# Shaping a minibinder against an archaeal acyl-CoA thioesterase

Our target was an acyl-CoA thioesterase from Euryarchaeota, a type of enzyme that hydrolyses acyl-CoA thioesters. Its site consisted of an exposed strand edge, the helical surface beside it and nearby loops, along with a stretch at the C-terminus.

Here is the target sequence: MFGMAHGGAIFSLLDGAFEMAANSHGTVAVALSMNITYIKPPSIGDVLYAEAGEVSKSGRIGTYAINVKTEGDNLIAICQALAYRKRDKLPFLD

And here is the starting minibinder, 63 residues long: ERTVIMKLDLLEDGFTLEAKYVDDDFSIEYYGYYYNNGTFIALIKYYNKKKDEYYYYDYYYFI

Computed backbone of the complex, before any changes:
């Protein structure tokens, strides 16, 4: 169906942005949940941007908001995600 | 406060991923490509600013 191949690409983009944001604290973060809403399918040739930002944190739990838009600012998908920050540092930091 | 932007270029036979993150302590560059045969290739470059050291990682897996 039209959304299956594009759904995988959109998820990969959301997940990549989310994981980089969650790990930006310098410690290992693991995903607890991701709630994705697909708004509009993209077209072949589109350039998509995912923007992931931390909207709050409480103890070790971080809440992230991610949106996916085309280069022309059309909304493709949104996601709310939670990450748990472990005590372990990322392997490239000391 | 921290915001990450990742770019995807949607192609007929796959897609590419690209991101860069920079702060006072380190930077990360991420480049990925998915092929129509279901494989994924990624190159990730980490730079530790305190140590002035670069770490390069490549990943290959089937999706």
């Amino acid at each position: 169906m039209f959304g299956m191949a594009h759904g995988g690409a959109i998820f990969s983009l959301l997940d990549g942005a989310f994981e980089m944001a969650a790990n930006s604290h310098g410690t290992v973060a693991v995903a607890l949940s991701m709630n994705i809403t697909y708004i509009k399918p993209p077209s072949i040739g589109d350039v998509l941007y995912a923007e992931a930002g931390e909207v709050s944190k409480s103890g070790r739990i971080g809440t992230y908001a991610i949106n996916v838009k085309t280069e022309g600012d059309n909304l493709i998908a949104i996601c709310q995600a939670l990450a748990y920050r472990k005590r372990d540092k990322l392997p490239f930091l000391d | 406060e921290r915001t990450v932007i990742m770019k995807l270029d949607l192609l007929e036979d796959g897609f590419t991923l690209e991101a860069k993150y920079v702060d006072d302590d380190f930077s990360i560059e991420y480049y990925g490509y998915y092929y129509n045969n279901g494989t994924f290739i990624a190159l990730i470059k980490y730079y530790n600013k305190k140590k002035d050291e670069y770490y390069y990682y490549d990943y290959y897996y089937f999706i």

All the structures and binding effects we will discuss were computed, and none was measured.

In the starting model, the binder's first strand ran along the target's strand edge, making backbone hydrogen bonds between target Gly45 and Glu54. Its second strand lay over the target helix, and its later strands met target Phe92. Each step made substitutions in the best design so far, which I will call the baseline.

## Step 1: Met6→Val + Glu12→Asp

Benchmarked against the baseline, the Met6→Val + Glu12→Asp variant ranked lower for predicted binding. Binder Met6 had reached from the first strand to target Leu13, Gly16 and Ala17, while binder Glu12, in a loop, rested against target Ile44. The variant could not be placed reliably. Valine may have been too short to reach the helix, but we cannot separate the two substitutions, and neither was kept.

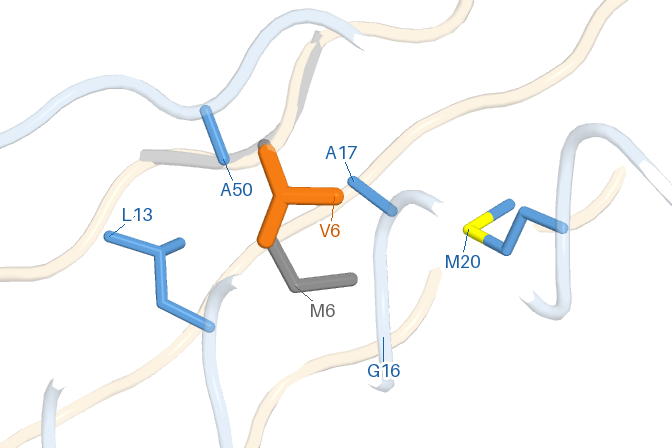
Met6→Val near target Leu13, Gly16 and Ala17, with the old side chain gray, the new one orange and target residues blue. In every panel, a dashed line is a polar contact in that particular model; the text counts only contacts that most of the models share.

## Step 2: Arg2→Glu

If you made Arg2→Glu in this binder, predicted binding stayed about where it was. Binder Arg2, early in the first strand, had leaned on target Ser24 and hydrogen-bonded to its backbone, and had also paired backbone to backbone with target Glu54. Glutamate only grazed target Ala21, Ser24, Ala52 and Gly53. That suggests arginine's charge and contacts counted for little. The baseline stood.

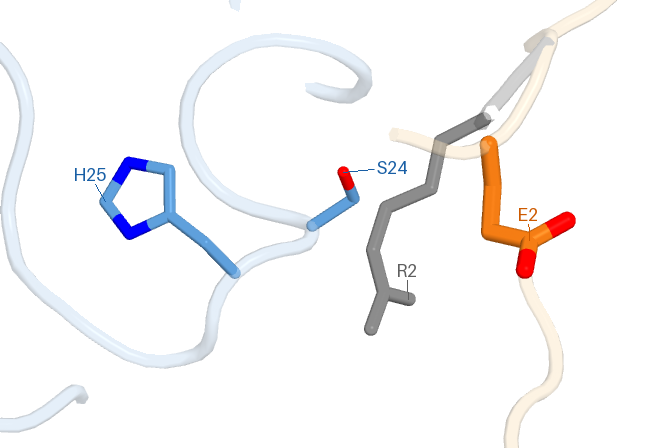
Arg2→Glu beside target Ser24 and His25.

## Step 3: Asp23→Val

With Asp23→Val, the binder appeared in the model to bind more tightly. Binder Asp23, on the second strand, had no lasting contact, whereas valine brushed target Ser24. Binder Phe26 also gained target Gly26, while binder Arg2 eased away from target Ser24. Valine favors strands and carries no charge, so it may have settled this corner of the sheet. This became the baseline.

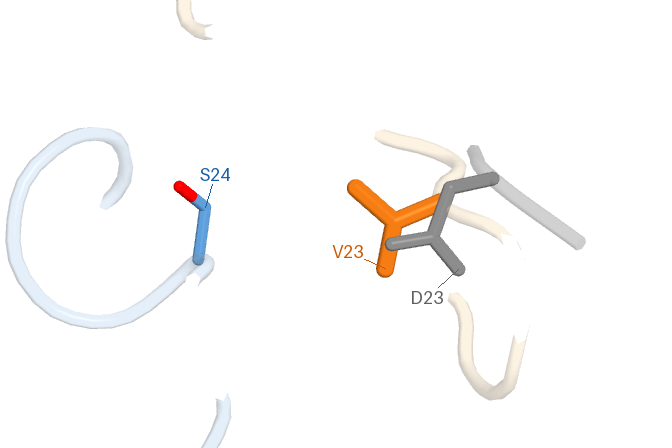
Asp23→Val beside target Ser24.

## Step 4: Tyr30→Leu + Asn48→Ala

When we introduced Tyr30→Leu + Asn48→Ala, what we saw was looser predicted binding. On the binder's third strand, Tyr30 had touched target Met20, and leucine found no stable partner. On the fourth, Asn48 had hydrogen-bonded to the backbone of target Phe92, which an alanine side chain cannot do. Binder Met6 picked up target Met20, but binder Leu17 lost target Ser12. Either shortening could have been responsible, and both were dropped.

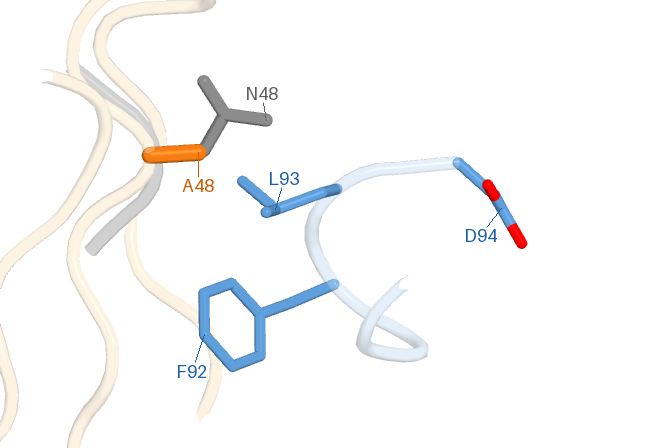
Asn48→Ala with target Phe92, Leu93 and Asp94.

## Step 5: Phe26→Leu

It was through Phe26→Leu that the binder was next modified, and its computed affinity fell sharply. From the third strand, the binder's ring had touched target Ser24, Gly26, Leu90, Phe92 and Leu93. Of these, leucine kept only Phe92. Binder Tyr21 shifted from target Ser24 to Met20, and binder Arg2 regained target Ser24, evidently without compensating. The broad ring probably bridged the helix end and the C-terminal stretch in a way leucine could not. Phenylalanine stayed.

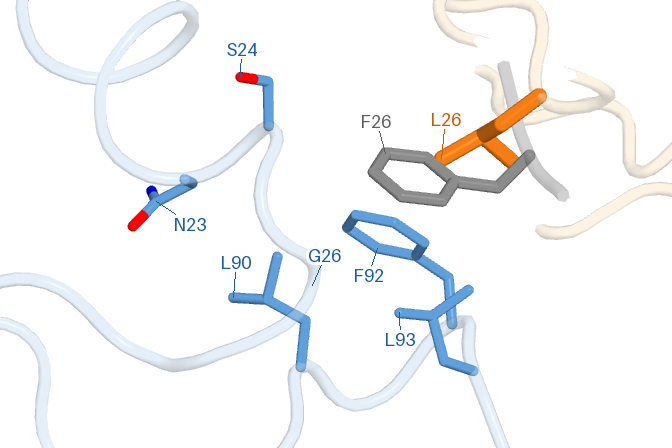
Phe26→Leu among target Ser24, Gly26, Leu90, Phe92 and Leu93.

## Step 6: Leu10→Met + Tyr57→Phe

Leu10→Met + Tyr57→Phe was a predicted loss for binding. At binder position 10, methionine preserved leucine's contacts with target Pro42 and Ile44 and its backbone bonds to target Gly45 and Asp46, and added packing against that aspartate. Neither residue at binder position 57, on the fifth strand, engaged the target steadily. Binder Val4 lost target Ala17, but the contacts offer no clear explanation. The pair was discarded.

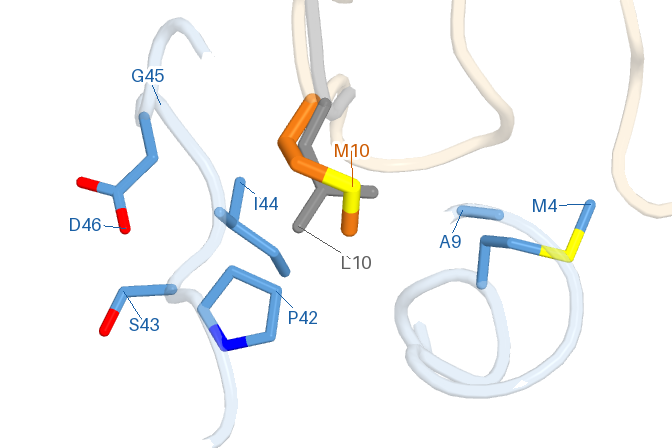
Leu10→Met near target Pro42, Ile44, Gly45 and Asp46.

## Step 7: Leu8→Gln + Glu12→Tyr

Set against the baseline, the Leu8→Gln + Glu12→Tyr variant ranked far lower for predicted binding. Binder Leu8, on the first strand, had nestled among target Ala9, Leu13 and Leu48, while binder Glu12 by now only skimmed target Ile44. No trustworthy complex emerged. Burying a polar amide among nonpolar residues is the likelier cause, though the tyrosine cannot be cleared. We kept the baseline.

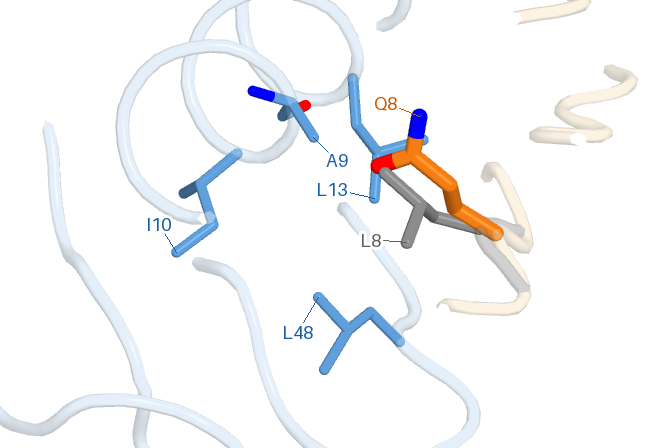
Leu8→Gln among target Ala9, Ile10, Leu13 and Leu48.

## Step 8: Lys7→Phe + Leu10→Arg

If you made Lys7→Phe + Leu10→Arg, predicted binding went down steeply. Binder Lys7 had lain across target Val47 and Tyr49, and binder Leu10 had held the end of the paired strand against target Pro42 and Ile44. The variant's placement was too uncertain to read new contacts. A long, charged arginine may have fitted poorly in that nonpolar spot, but it was not tested alone. Neither substitution went forward.

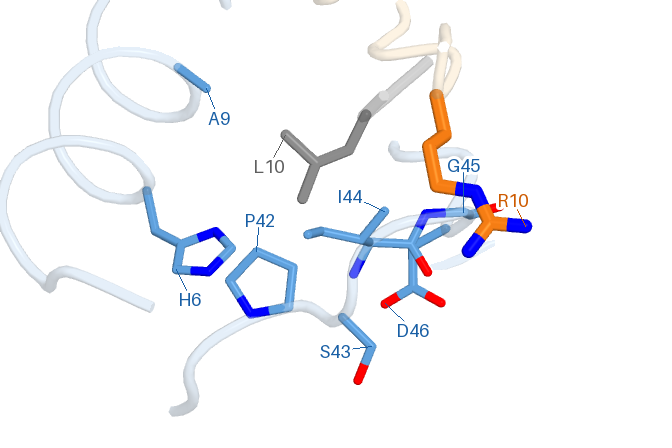
Leu10→Arg near target Pro42 and Ile44, with the variant laid onto the earlier design's pose.

## Step 9: Leu8→Arg + Leu10→Phe

With Leu8→Arg + Leu10→Phe, the modelled binder appeared to bind much less tightly. Both binder leucines had combined nonpolar contacts with backbone pairing, Leu8 at target Leu48 and Leu10 at target Gly45 and Asp46. Without them, the model found no convincing arrangement. A buried charge, an oversized ring or both could have disrupted the strand. The baseline was unchanged.

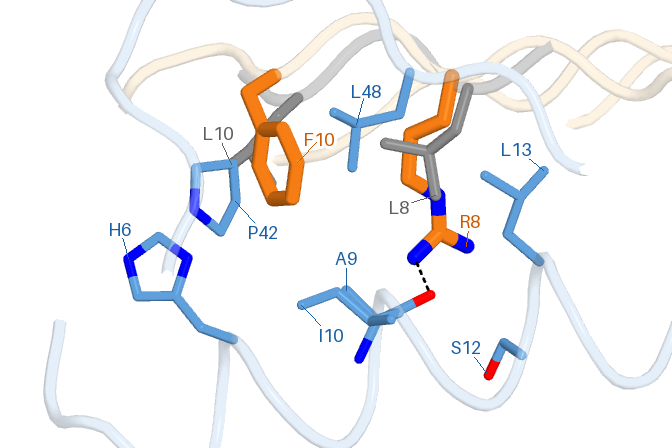
Leu8→Arg + Leu10→Phe with target Ala9, Leu13, Pro42 and Leu48.

## Step 10: Met6→Gln + Tyr46→Phe

When we introduced Met6→Gln + Tyr46→Phe, we saw far looser predicted binding. Binder Met6 had faced target Leu13, Gly16 and Ala17, and binder Tyr46, on the fourth strand, had met target Phe92. The variant had no dependable docking position. Glutamine is close to methionine in size, so I suspect its polarity, although the lost tyrosine hydroxyl may also have mattered. Both were set aside.

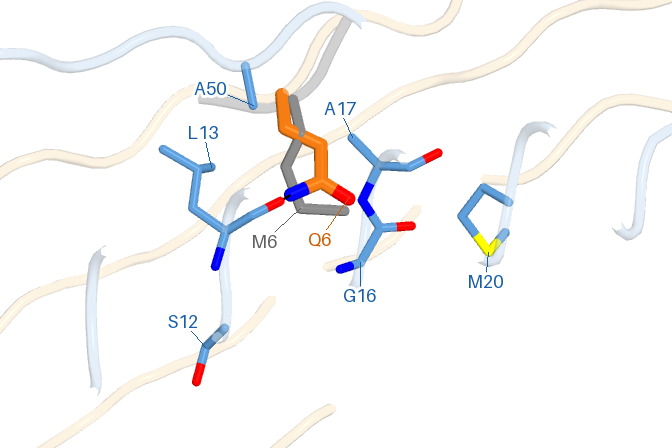
Met6→Gln facing target Leu13, Gly16 and Ala17.

## Step 11: Leu8→Met + Tyr46→Asn

The binder was then modified through Leu8→Met + Tyr46→Asn, and its computed affinity rose. Binder Met8 retained leucine's contacts with target Ala9, Leu13 and Leu48, including the backbone bond. Binder Asn46 still met target Phe92, while binder Leu10 lost target Ile44. Flexible, nonpolar methionine may have fitted the pocket better, but the contacts do not show which substitution helped. Both entered the baseline.

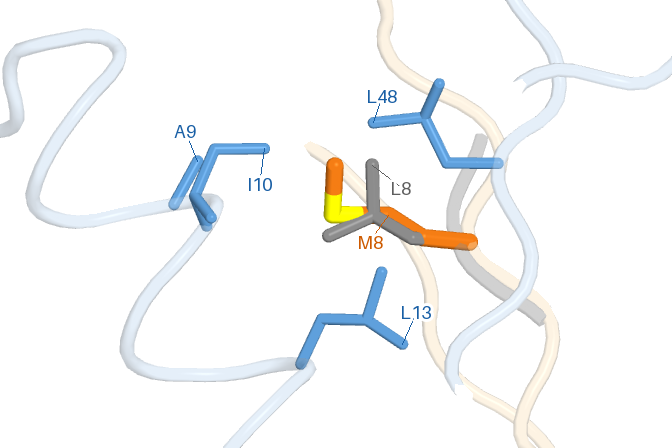
Leu8→Met among target Ala9, Ile10, Leu13 and Leu48.

## Step 12: Tyr21→Leu

Tyr21→Leu was a predicted gain for binding. On the binder's second strand, tyrosine had rested against target Ser24. Leucine kept that contact and added target Met20, and binder Leu10 recovered target Ile44. A compact aliphatic side chain plausibly sat closer against the helix and its methionine. We carried this design forward.

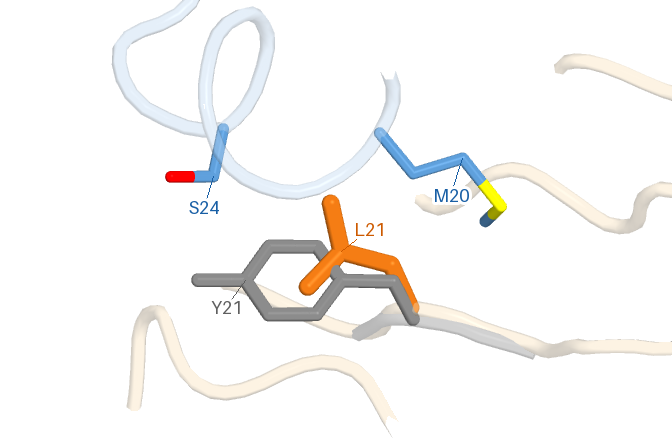
Tyr21→Leu beside target Met20 and Ser24.

## Step 13: Met6→Arg

Compared with the baseline, the Met6→Arg variant ranked far lower for predicted binding. Where binder Met6 had fitted against target Leu13, Gly16 and Ala17, arginine left no reliable complex to inspect. Notice that this substitution came alone, so we can assign the loss to it. Alongside the valine and glutamine variants, it suggests this patch needed both reach and nonpolar character. Methionine remained.

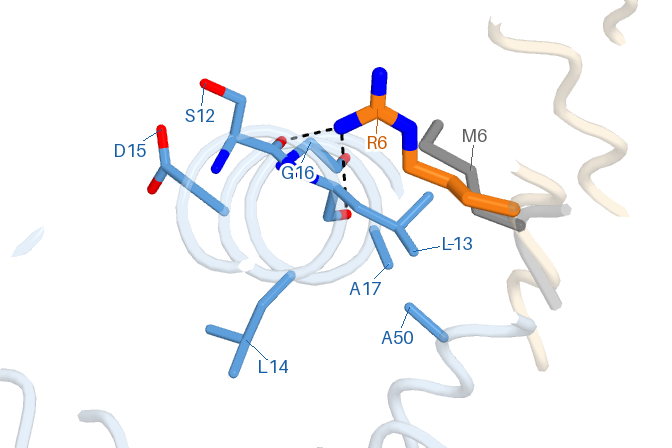
Met6→Arg near target Leu13, Asp15, Gly16 and Ala17.

## Step 14: Tyr34→Trp + Tyr47→Arg

If you made Tyr34→Trp + Tyr47→Arg, computed binding dropped a long way. Binder Tyr34, on the third strand, had contacted target Met4, while binder Tyr47, on the fourth, only just reached target Phe92. The variant's position was unresolved, and such modest contacts hardly explain so large a loss. Added bulk or charge might have disturbed the binder's own sheet. Both tyrosines stayed.

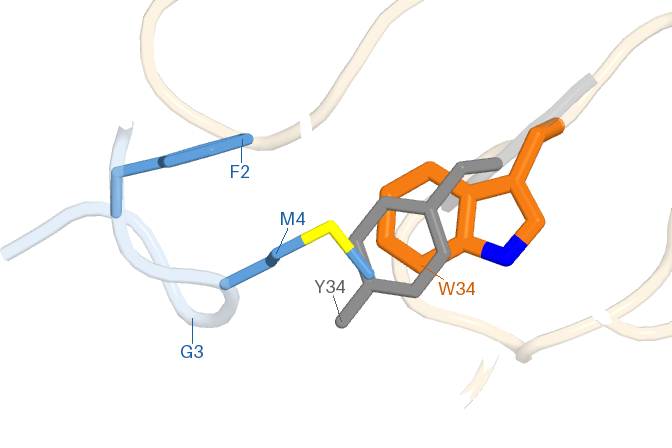
Tyr34→Trp near target Phe2, Gly3 and Met4, with the variant laid onto the earlier design's pose.

## Step 15: Val23→Tyr

With Val23→Tyr, the binder appeared in the prediction to bind less tightly. Tyrosine made fuller contact with target Ser24 than valine had, but binder Leu21 lost its own hold on that serine. The ring may have crowded its neighbor, so a new contact need not mean a better interface. Valine was retained.

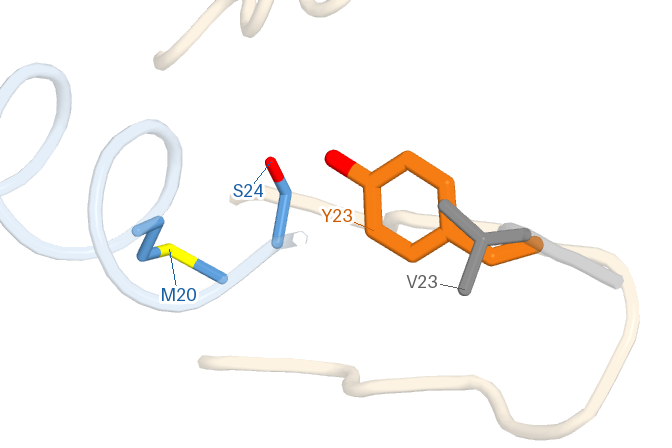
Val23→Tyr beside target Met20 and Ser24.

## Step 16: Glu1→Ser + Arg2→Val

When we introduced Glu1→Ser + Arg2→Val, what we saw was tighter predicted binding. Binder Glu1 had no regular partner, whereas serine lightly touched target Glu54. Binder Val2 lay against target Ser24, as arginine had. Removing a negative charge near a target glutamate may have helped, as may valine's preference for strands. The two joined the baseline together.

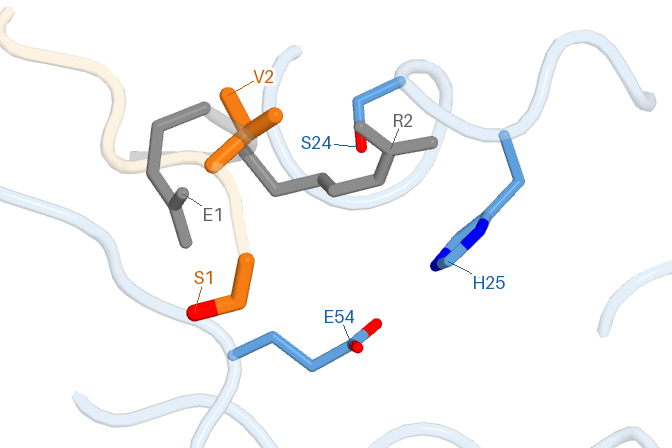
Glu1→Ser + Arg2→Val with target Ser24, His25 and Glu54.

## Step 17: Lys7→Arg + Leu17→Ile

Lys7→Arg + Leu17→Ile was a loss for predicted binding. Binder Arg7 kept target Val47 and Tyr49 and added a hydrogen bond to the latter. Binder Ile17, on the second strand, kept target Ser12 and Leu13. Meanwhile binder Met6 gained target Met20, and binder Val4 lost target Ala17. Isoleucine's branching may have shifted the sheet, but the contacts leave the cause open. Neither was adopted.

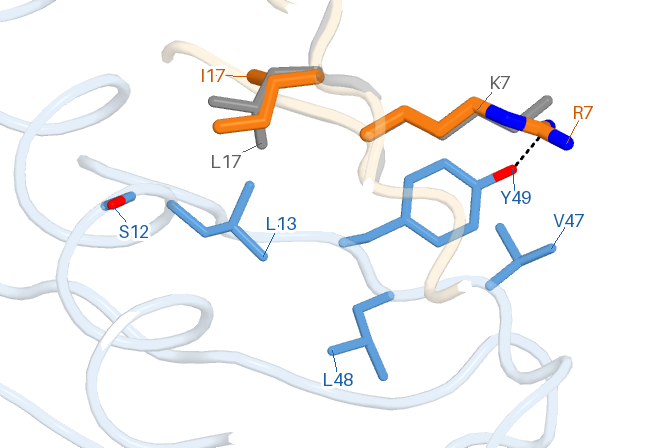
Lys7→Arg + Leu17→Ile with target Ser12, Leu13, Val47 and Tyr49.

## What this target wants from a binder

The best design came from step 16 and carried Glu1→Ser + Arg2→Val + Leu8→Met + Tyr21→Leu + Asp23→Val + Tyr46→Asn. It ranked far above the start for predicted binding, and its interface was modelled with confidence.

Here is its sequence: SVTVIMKMDLLEDGFTLEAKLVVDDFSIEYYGYYYNNGTFIALIKNYNKKKDEYYYYDYYYFI

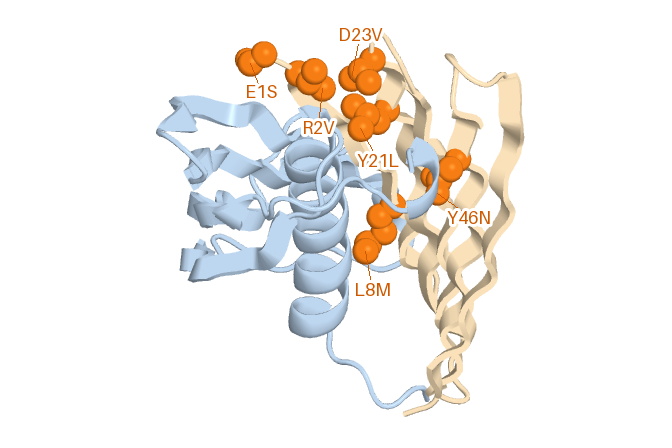
The whole final complex, with the target pale blue, the binder pale orange and the side chains that differ from the start as orange spheres.

So what should you take away? The predictions favored a first strand paired with the target's strand edge, presenting nonpolar side chains at binder positions 4, 6, 8 and 10. The best combination was valine, methionine, methionine and leucine, respectively, with the clearest evidence for Met6.

Over target Met20 and Ser24, they favored compact aliphatic residues, binder Leu21 and Val23. Toward target Phe92, they favored the broad ring of binder Phe26. The best design also kept the hydrogen bond from binder Asn48 and had small, uncharged residues at binder positions 1 and 2, although those features were tested only in paired substitutions.

The predictions argued against arginine at binder position 6, leucine in place of the ring at 26, and tyrosine at 21 or 23. With less certainty, because other substitutions came along, they also argued against shortening position 6 or placing polar or charged side chains at 6, 8 and 10.